The target is a DinB superfamily protein from Chitinophaga.

Target sequence: METNPLIGITLSNWDSQVKRITTAFDNYKDEDMYLQVAPGRNRIIYILGHMTAVHDMLLPLLGLGERRYPNLDEFFITHPDSPETALPMPGELRTYWKDVNAAISAAFRQLSAEEWLDRHTMVTPEEFEKEPHRNRFNVLLSRLTHISYHLGQLALVNK

Starting minibinder: SDYYTKEMLEKVLKLFLENNPKAKKFNEMSEEDKEKTLKEFKRTLFQYIIYNGPRLGIYEFSEDIDHEEVDEAFERLKKLYLEVVSQ

Modelled complex:
């Protein structure tokens, strides 16, 4: 099935923003990953882990596969950032981030334009009948916005 | 917070059971499987918040999640679940 041009442009933008934020994470020394992005806010390592877990959730959310790193959720989804928590090492998280994003980028290209407009698994069929804009493509755009938000946070650290 | 209404929690329960049909047989599970199921259920609540939160006014960014409030909401959600599966 041929890719819709608007979807193709969006996926190219997704890959571009993933590349930009990946470069930003890779430019921090491992010890600097424990800095907060601002006073009272999450640490860089928590943002990396959280974004990795949320991107990994897209696989089952969009019917594209199973979680690759479900054990991240106890550190980065269901638990707040805390200096008391023994987190995975920065190098491990960078590896997971790159692996997850390669997998979802490939999986995104499996969806037809029609499938991008289907319900995702966190909206009930009843809700979707009333609000069909709450589809898989809406999630993609929301997560793309989320990448850009954190990229902005990372750009201001240590300036 | 008034974001975690009974209506919202019932939707999360419905989604969890739809996506995890084996969870309906909770009382037949080993203790290990019960713990795993409740862990997955809590994960589902967070997933709902992450992917619906901007619409609900609960969460736009990761810094806006109040884990203590979600933990309290989960205790209420768990009670609903246990009532459904205890029949």
């Amino acid at each position: 099935m041929e890719t819709n041009p608007l979807i193709g442009i969006t996926l190219s933008n997704w890959d571009s923003q993933v590349k930009r934020i990946t470069t930003a994470f890779d430019n921090y020394k491992d010890e600097d990953m424990y800095l907060q992005v601002a006073p009272g806010r999450n640490r860089i390592i928590y943002i990396l882990g959280h974004m990795t877990a949320v991107h990994d959730m897209l696989l089952p959310l969009l019917g594209l596969g199973e979680r690759r790193y479900p054990n991240l959720d106890e550190f980065f989804i269901t638990h707040p950032d805390s200096p008391e928590t023994a987190l995975p090492m920065p190098g491990e998280l960078r590896t997971y981030w790159k692996d997850v994003n390669a997998a979802i980028s490939a999986a995104f290209r499996q969806l037809s334009a029609e499938e991008w407009l289907d319900r995702h698994t966190m909206v009930t069929p009843e809700e979707f009948e009333k609000e069909p804009h709450r589809n898989r493509f809406n999630v993609l755009l929301s997560r793309l916005t989320h990448i850009s938000y954190h990229l902005g946070q990372l750009a201001l650290v240590n300036k | 917070s008034d974001y975690y209404t009974k209506e919202m929690l019932e939707k999360v329960l419905k989604l969890f059971l739809e996506n995890n049909p084996k969870a309906k047989k909770f009382n037949e599970m080993s203790e290990e499987d019960k713990e795993k199921t409740l862990k997955e259920f809590k994960r589902t609540l967070f997933q709902y918040i992450i992917y619906n939160g901007p619409r609900l006014g609960i969460y736009e960014f990761s810094e806006d999640i109040d884990h203590e409030e979600v933990d309290e909401a989960f205790e209420r959600l768990k009670k609903l679940y246990l009532e459904v599966v205890s029949q």

All structures and outcomes here are computed predictions, not experimental measurements.

Trial 1 makes N52L+R55V in the starting binder, our initial running best. Binder Asn52 hydrogen-bonds to the target's Arg134 and Met122 backbone, while binder Arg55 lies against that same arginine despite their like charges. The predicted call: worse. Both new side chains only graze the target. Losing the hydrogen bonds may outweigh any relief of repulsion, though the two mutations cannot be separated here.

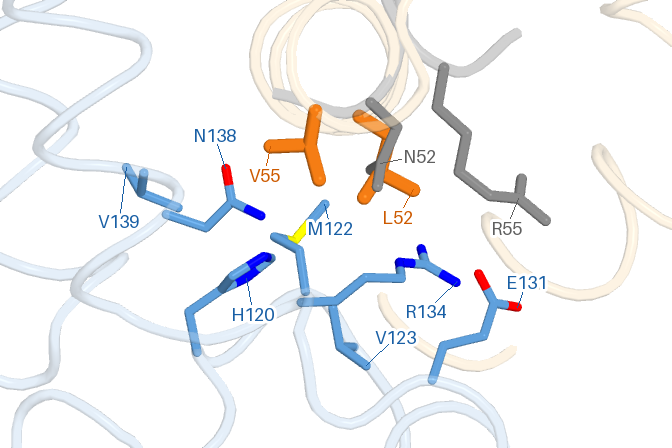
N52L+R55V, with old side chains in gray, new ones in orange and target residues, including Met122 and Arg134, in blue. Each close-up shows one of several predicted models, with close polar atoms joined by dashes; the discussion ignores those that don't recur across predictions.

Trial 2 is R43K+F61L. Binder Arg43, on helix 3, forms a salt bridge with target Asp73 and a hydrogen bond to the target's Pro70 backbone; Phe61, in a binder loop, rests on target Tyr149. Once the pair is made, the predicted interaction is severely undermined. The lysine keeps the bridge without the hydrogen bond, and the leucine shifts to target Thr145 and His146. Either change could be responsible.

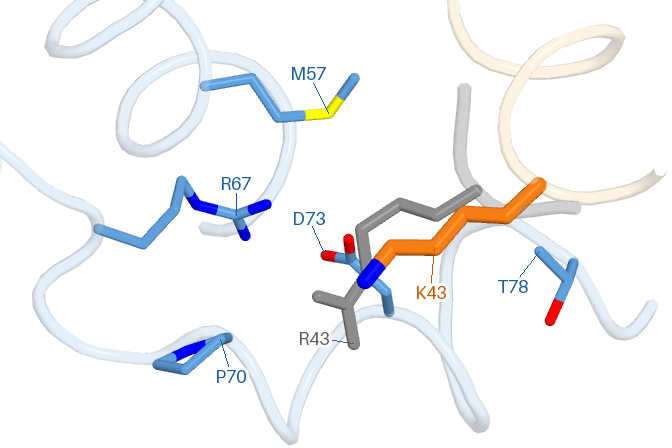
R43K beside target Arg67, Pro70 and Asp73.

Trial 3 is F46R+R55E, both on helix 3. Binder Phe46 covers target Ile77 and Thr78, and binder Arg55 meets target Arg134. In this model, the pair appears to leave the binder far worse at binding. The complex cannot be placed reliably, so there are no new contacts to read. Putting a charge against a largely nonpolar patch is one plausible cause.

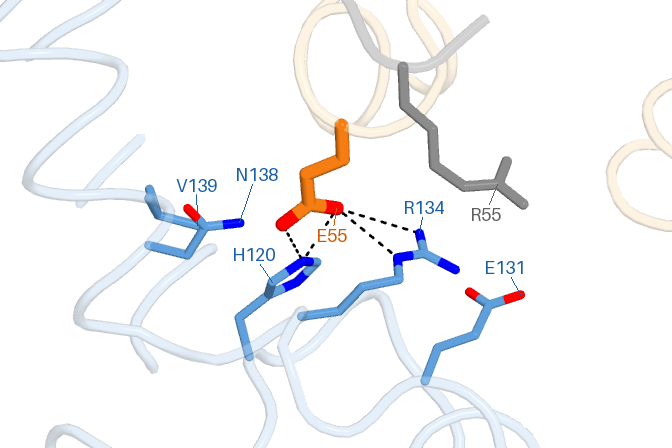
R55E near target Glu131, Arg134 and Asn138.

Trial 4 is Y48T, replacing a helix 3 tyrosine that only brushes target Met122, Glu127 and Arg134. The computed call: worse. Threonine just reaches the methionine, while binder Lys11, Lys14 and Leu15 on helix 1 all lose target contacts. The large ring may therefore help position its neighbors.

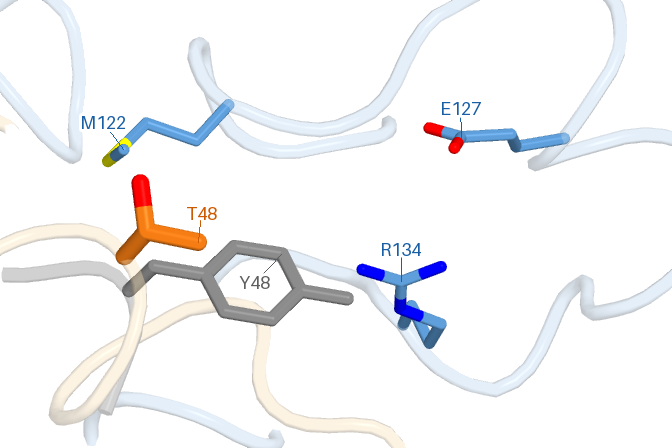
Y48T with target Met122, Glu127 and Arg134.

Trial 5 is N52D+S62T. Binder Asn52 has its two hydrogen bonds, and Ser62, in the binder loop, scarcely meets target His50. Once these mutations are made, the modelled interaction is about the same as in the running best. Aspartate trades the hydrogen bonds for a salt bridge to target Arg134, and threonine hydrogen-bonds to the histidine. Gains and losses may cancel, and neither mutation is kept.

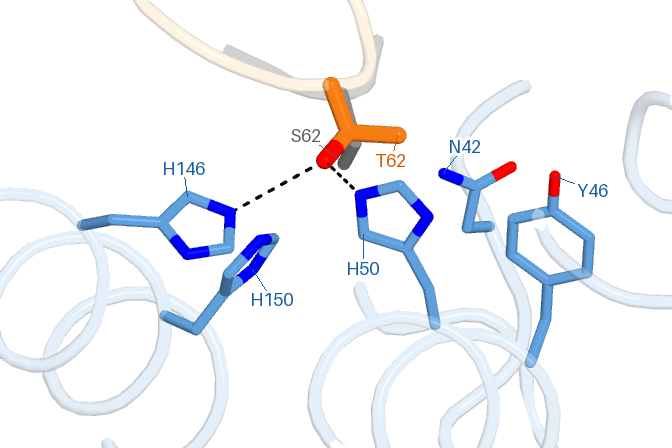
S62T near target His50 and His146.

Trial 6, F46D+F61I, replaces the binder rings that lie on target Ile77 and Thr78 and on target Tyr149, respectively. In this model, the binder appears far worse at binding. Isoleucine still reaches the tyrosine, but aspartate retains only target Ile77, and binder His67 loses its hydrogen bond to that residue's backbone. Stripping water from a carboxylate is costly, which makes the aspartate a suspect, though it is not tested alone.

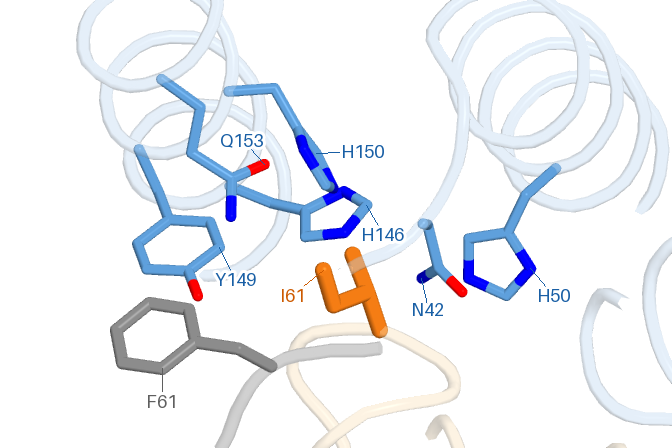
F61I beside target His146, Tyr149 and Gln153.

Trial 7 is Y51V. Binder Tyr51 reaches from helix 3 among target Met57, Leu58, Leu61, Val139 and Arg143, and hydrogen-bonds to the target's Val54 backbone. The predicted call: better. Valine touches just target Leu61 and Met122, while binder Glu63 gains contact with target Tyr149. The contacts alone do not explain the gain; perhaps a smaller nonpolar group lets the helix seat more comfortably. Y51V joins the running best.

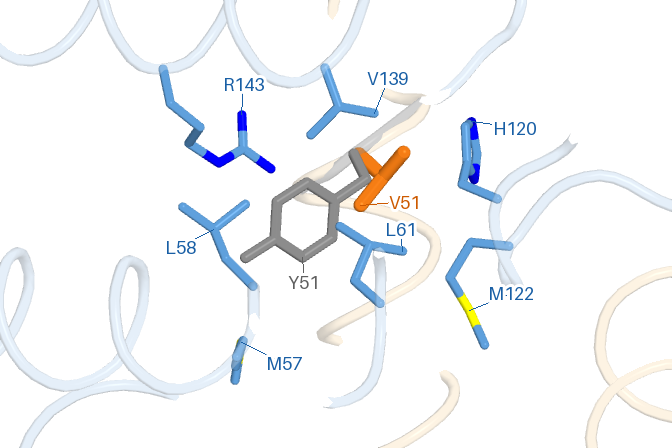
Y51V among target Met57, Leu61, Met122 and Val139.

Trial 8 makes N52D by itself, where the asparagine still bonds to the target's Arg134 and Met122 backbone. Once it is made, the predicted interaction is essentially preserved. A salt bridge to the arginine again replaces the hydrogen bonds, apparently an even exchange. The binder keeps Asn52.

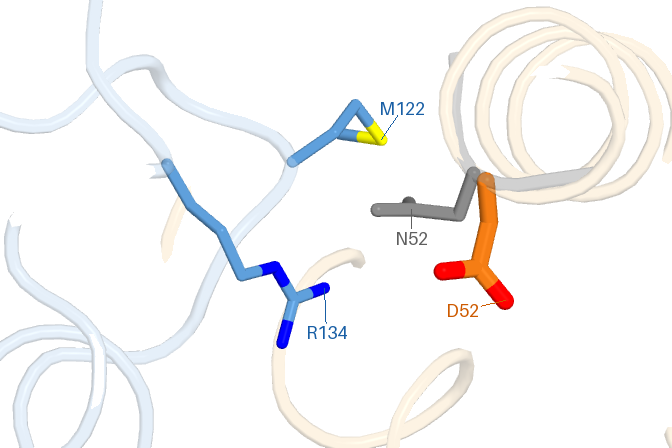
N52D with target Met122 and Arg134.

Trial 9, R55E, reverses the binder charge lying against target Arg134. In this model, the binder appears no better or worse at binding. Glutamate stays against the arginine and hydrogen-bonds to target His133, with no evident benefit, and is not kept. This tolerance points toward F46R as the problem in trial 3, although the background differs.

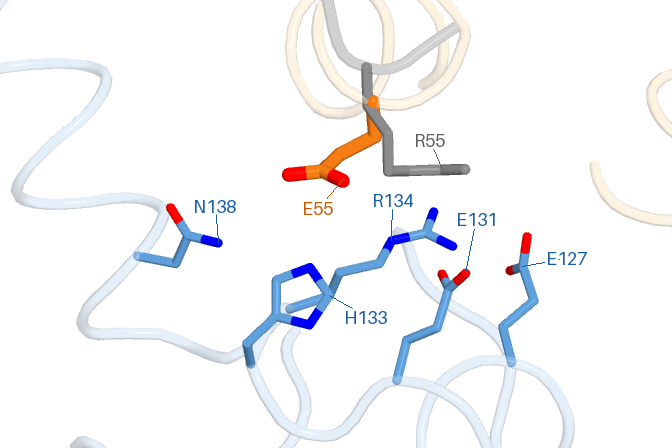
R55E beside target His133 and Arg134.

Trial 10, F46V, shrinks the binder side chain covering target Ile77 and Thr78. The computed call: no real difference. Valine touches both residues, suggesting that nonpolar contact suffices here without an aromatic ring. The running best retains Phe46.

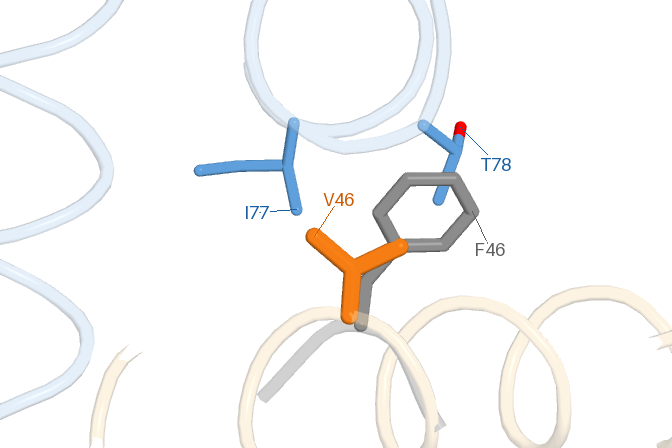
F46V against target Ile77 and Thr78.

Trial 11 is N19W, on helix 1, where the asparagine skims target Thr121 and Met122. Once it is made, the interaction is expected to stay much as it is. Tryptophan rests on the threonine and hydrogen-bonds to its backbone, and binder Glu18 gains a salt bridge to target Arg119. The extra contacts bring no clear advantage, and the mutation is set aside.

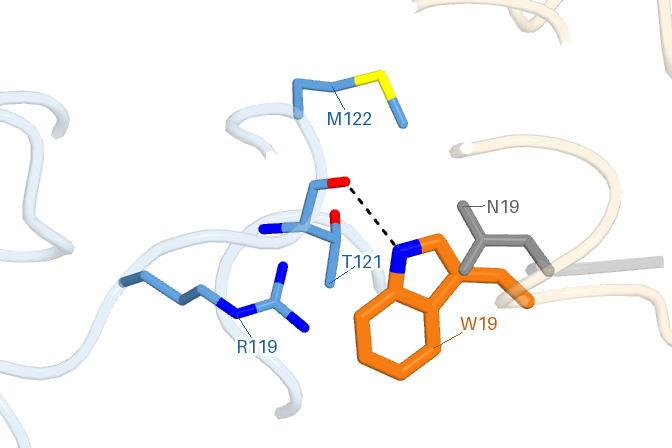
N19W near target Arg119, Thr121 and Met122.

Trial 12 is N52E+F61Y, changing the asparagine bonded to target Met122 and Arg134 and the ring on target Tyr149. In this model, the pair appears to leave binding about level. Glutamate pairs with the arginine and hydrogen-bonds to target His120, while tyrosine keeps the ring contact. Each seems an adequate substitute, but neither is carried forward.

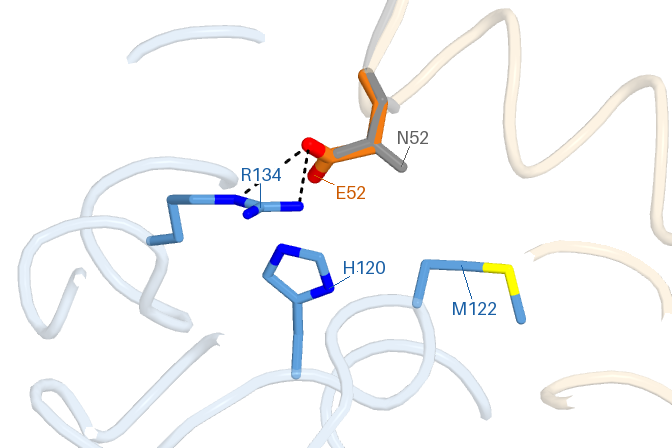
N52E with target His120, Met122 and Arg134.

Trial 13 is F46Y+V51E. Binder Phe46 sits on target Ile77 and Thr78, and binder Val51 on target Leu61 and Met122. The predicted call: worse. Both replacements keep those partners, and glutamate adds target Val139 and a salt bridge to target Arg143. The bridge may not repay the cost of placing a charge among nonpolar groups, though the tyrosine could also contribute.

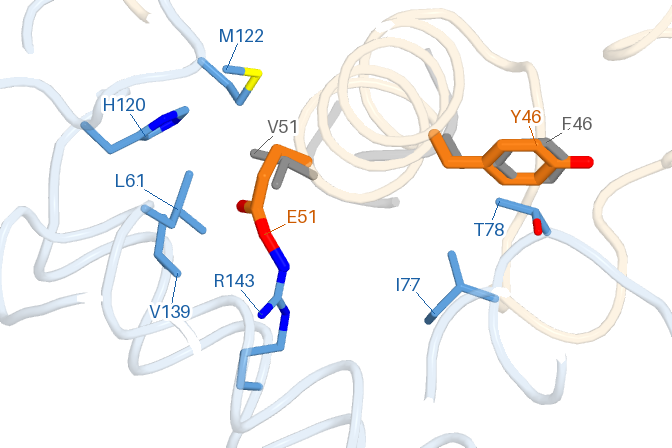
F46Y+V51E with target Leu61, Ile77, Thr78, Met122 and Arg143.

Trial 14, V51K, changes only the valine that touches target Leu61 and Met122. Once it is made, the modelled interaction is greatly undermined. Lysine lies against target His120 and Val139 instead, and binder Asp64 loses a salt bridge to target Arg41. A positive charge probably suits this nonpolar site poorly, especially with target Arg143 nearby.

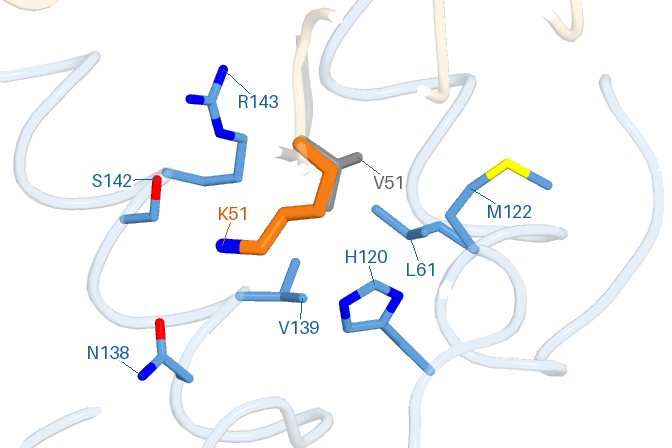
V51K among target Leu61, His120, Val139 and Arg143.

Trial 15 is Q47M+S62P. Binder Gln47, on helix 3, contacts target Met57, and binder Ser62 now hydrogen-bonds to target His50 and His146. In this model, the pair appears to leave the binder better at binding. Methionine spans target Met57, Leu61 and Met122, and proline settles on target Tyr149, although salt bridges to target Glu74 and Arg41 disappear. Broader nonpolar packing, a stiffer loop or both may account for the gain. Both mutations enter the running best.

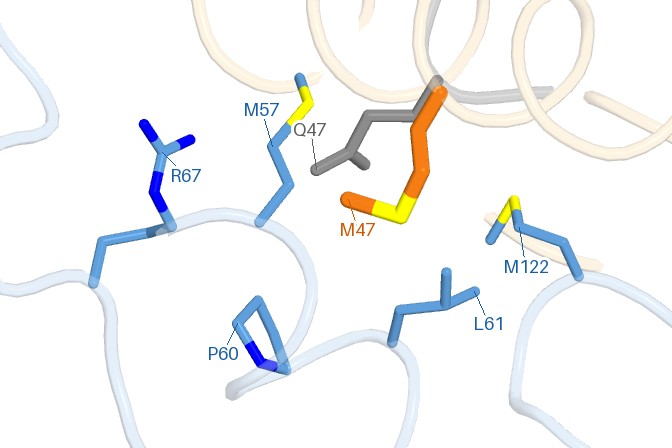
Q47M beside target Met57, Leu61 and Met122.

Trial 16 is K14E, at a helix 1 lysine that forms a salt bridge with target Glu126. The computed call: no appreciable difference. The new glutamate touches target Thr124 and sits near its former partner, now a like charge. That bridge apparently contributes little, perhaps because water screens it. The binder keeps Lys14.

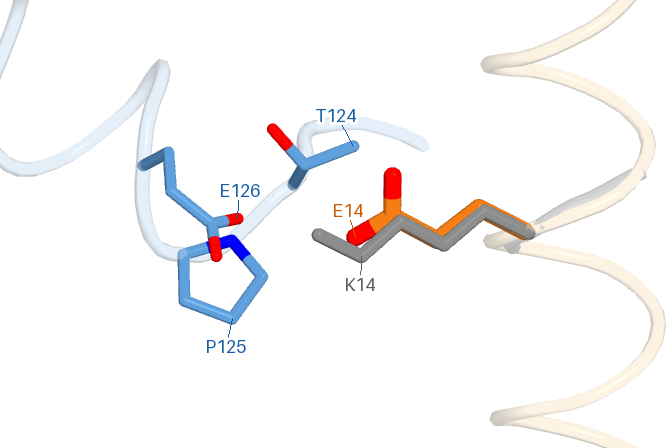
K14E near target Thr124 and Glu126.

Trial 17 is K11A+F46Q. Binder Lys11 forms a salt bridge with target Glu127, and binder Phe46 covers target Ile77 and Thr78. Once the pair is made, the predicted interaction is sharply weakened. Alanine gives up the bridge, while glutamine keeps both of the ring's partners but offers them a polar amide. The lost charge pair, the polarity mismatch or both could be to blame.

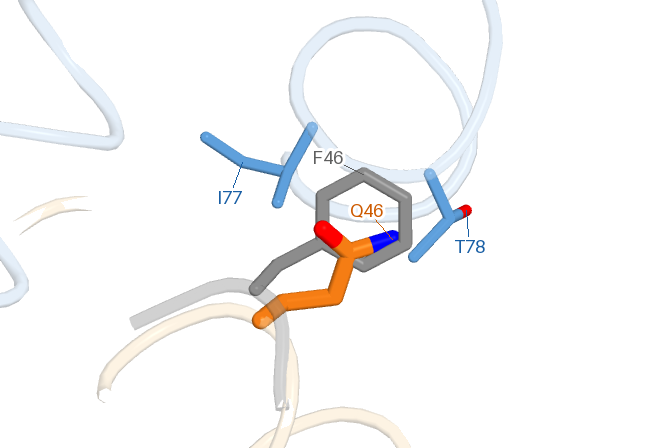
F46Q against target Ile77 and Thr78.

The best design overall carries Q47M+Y51V+S62P. It is predicted to bind far better than the start, and its interface is modelled with confidence.

Final sequence: SDYYTKEMLEKVLKLFLENNPKAKKFNEMSEEDKEKTLKEFKRTLFMYIIVNGPRLGIYEFPEDIDHEEVDEAFERLKKLYLEVVSQ

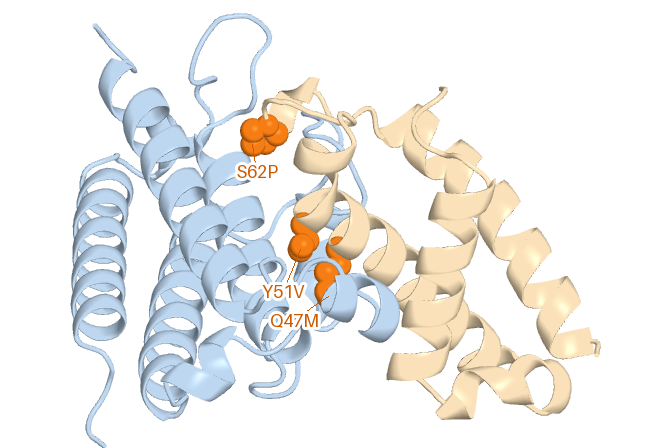
The final complex, with the target pale blue, the binder pale orange and the side chains changed by Q47M+Y51V+S62P as orange spheres.

The predictions favor a binder whose helix 3 presents nonpolar side chains: a compact valine at 51 against target Leu61, and phenylalanine or valine at 46 over target Ile77 and Thr78. They also favor methionine at 47, across target Met57, Leu61 and Met122, together with proline at 62, which joins an aromatic ring at 61 on target Tyr149. Around this core, they support keeping binder Tyr48 and a polar partner for target Arg134 at 52, whether asparagine, aspartate or glutamate. Binder Lys11 and Arg43 are prudent to retain, though each is changed only within a pair, while positions 14, 19 and 55 allow some freedom.

The changes to avoid, on these predictions, are a charge at binder position 51, especially lysine, and shrinking 48 to threonine. Charged or polar side chains at 46 also look unfavorable, although that evidence comes entirely from paired mutations.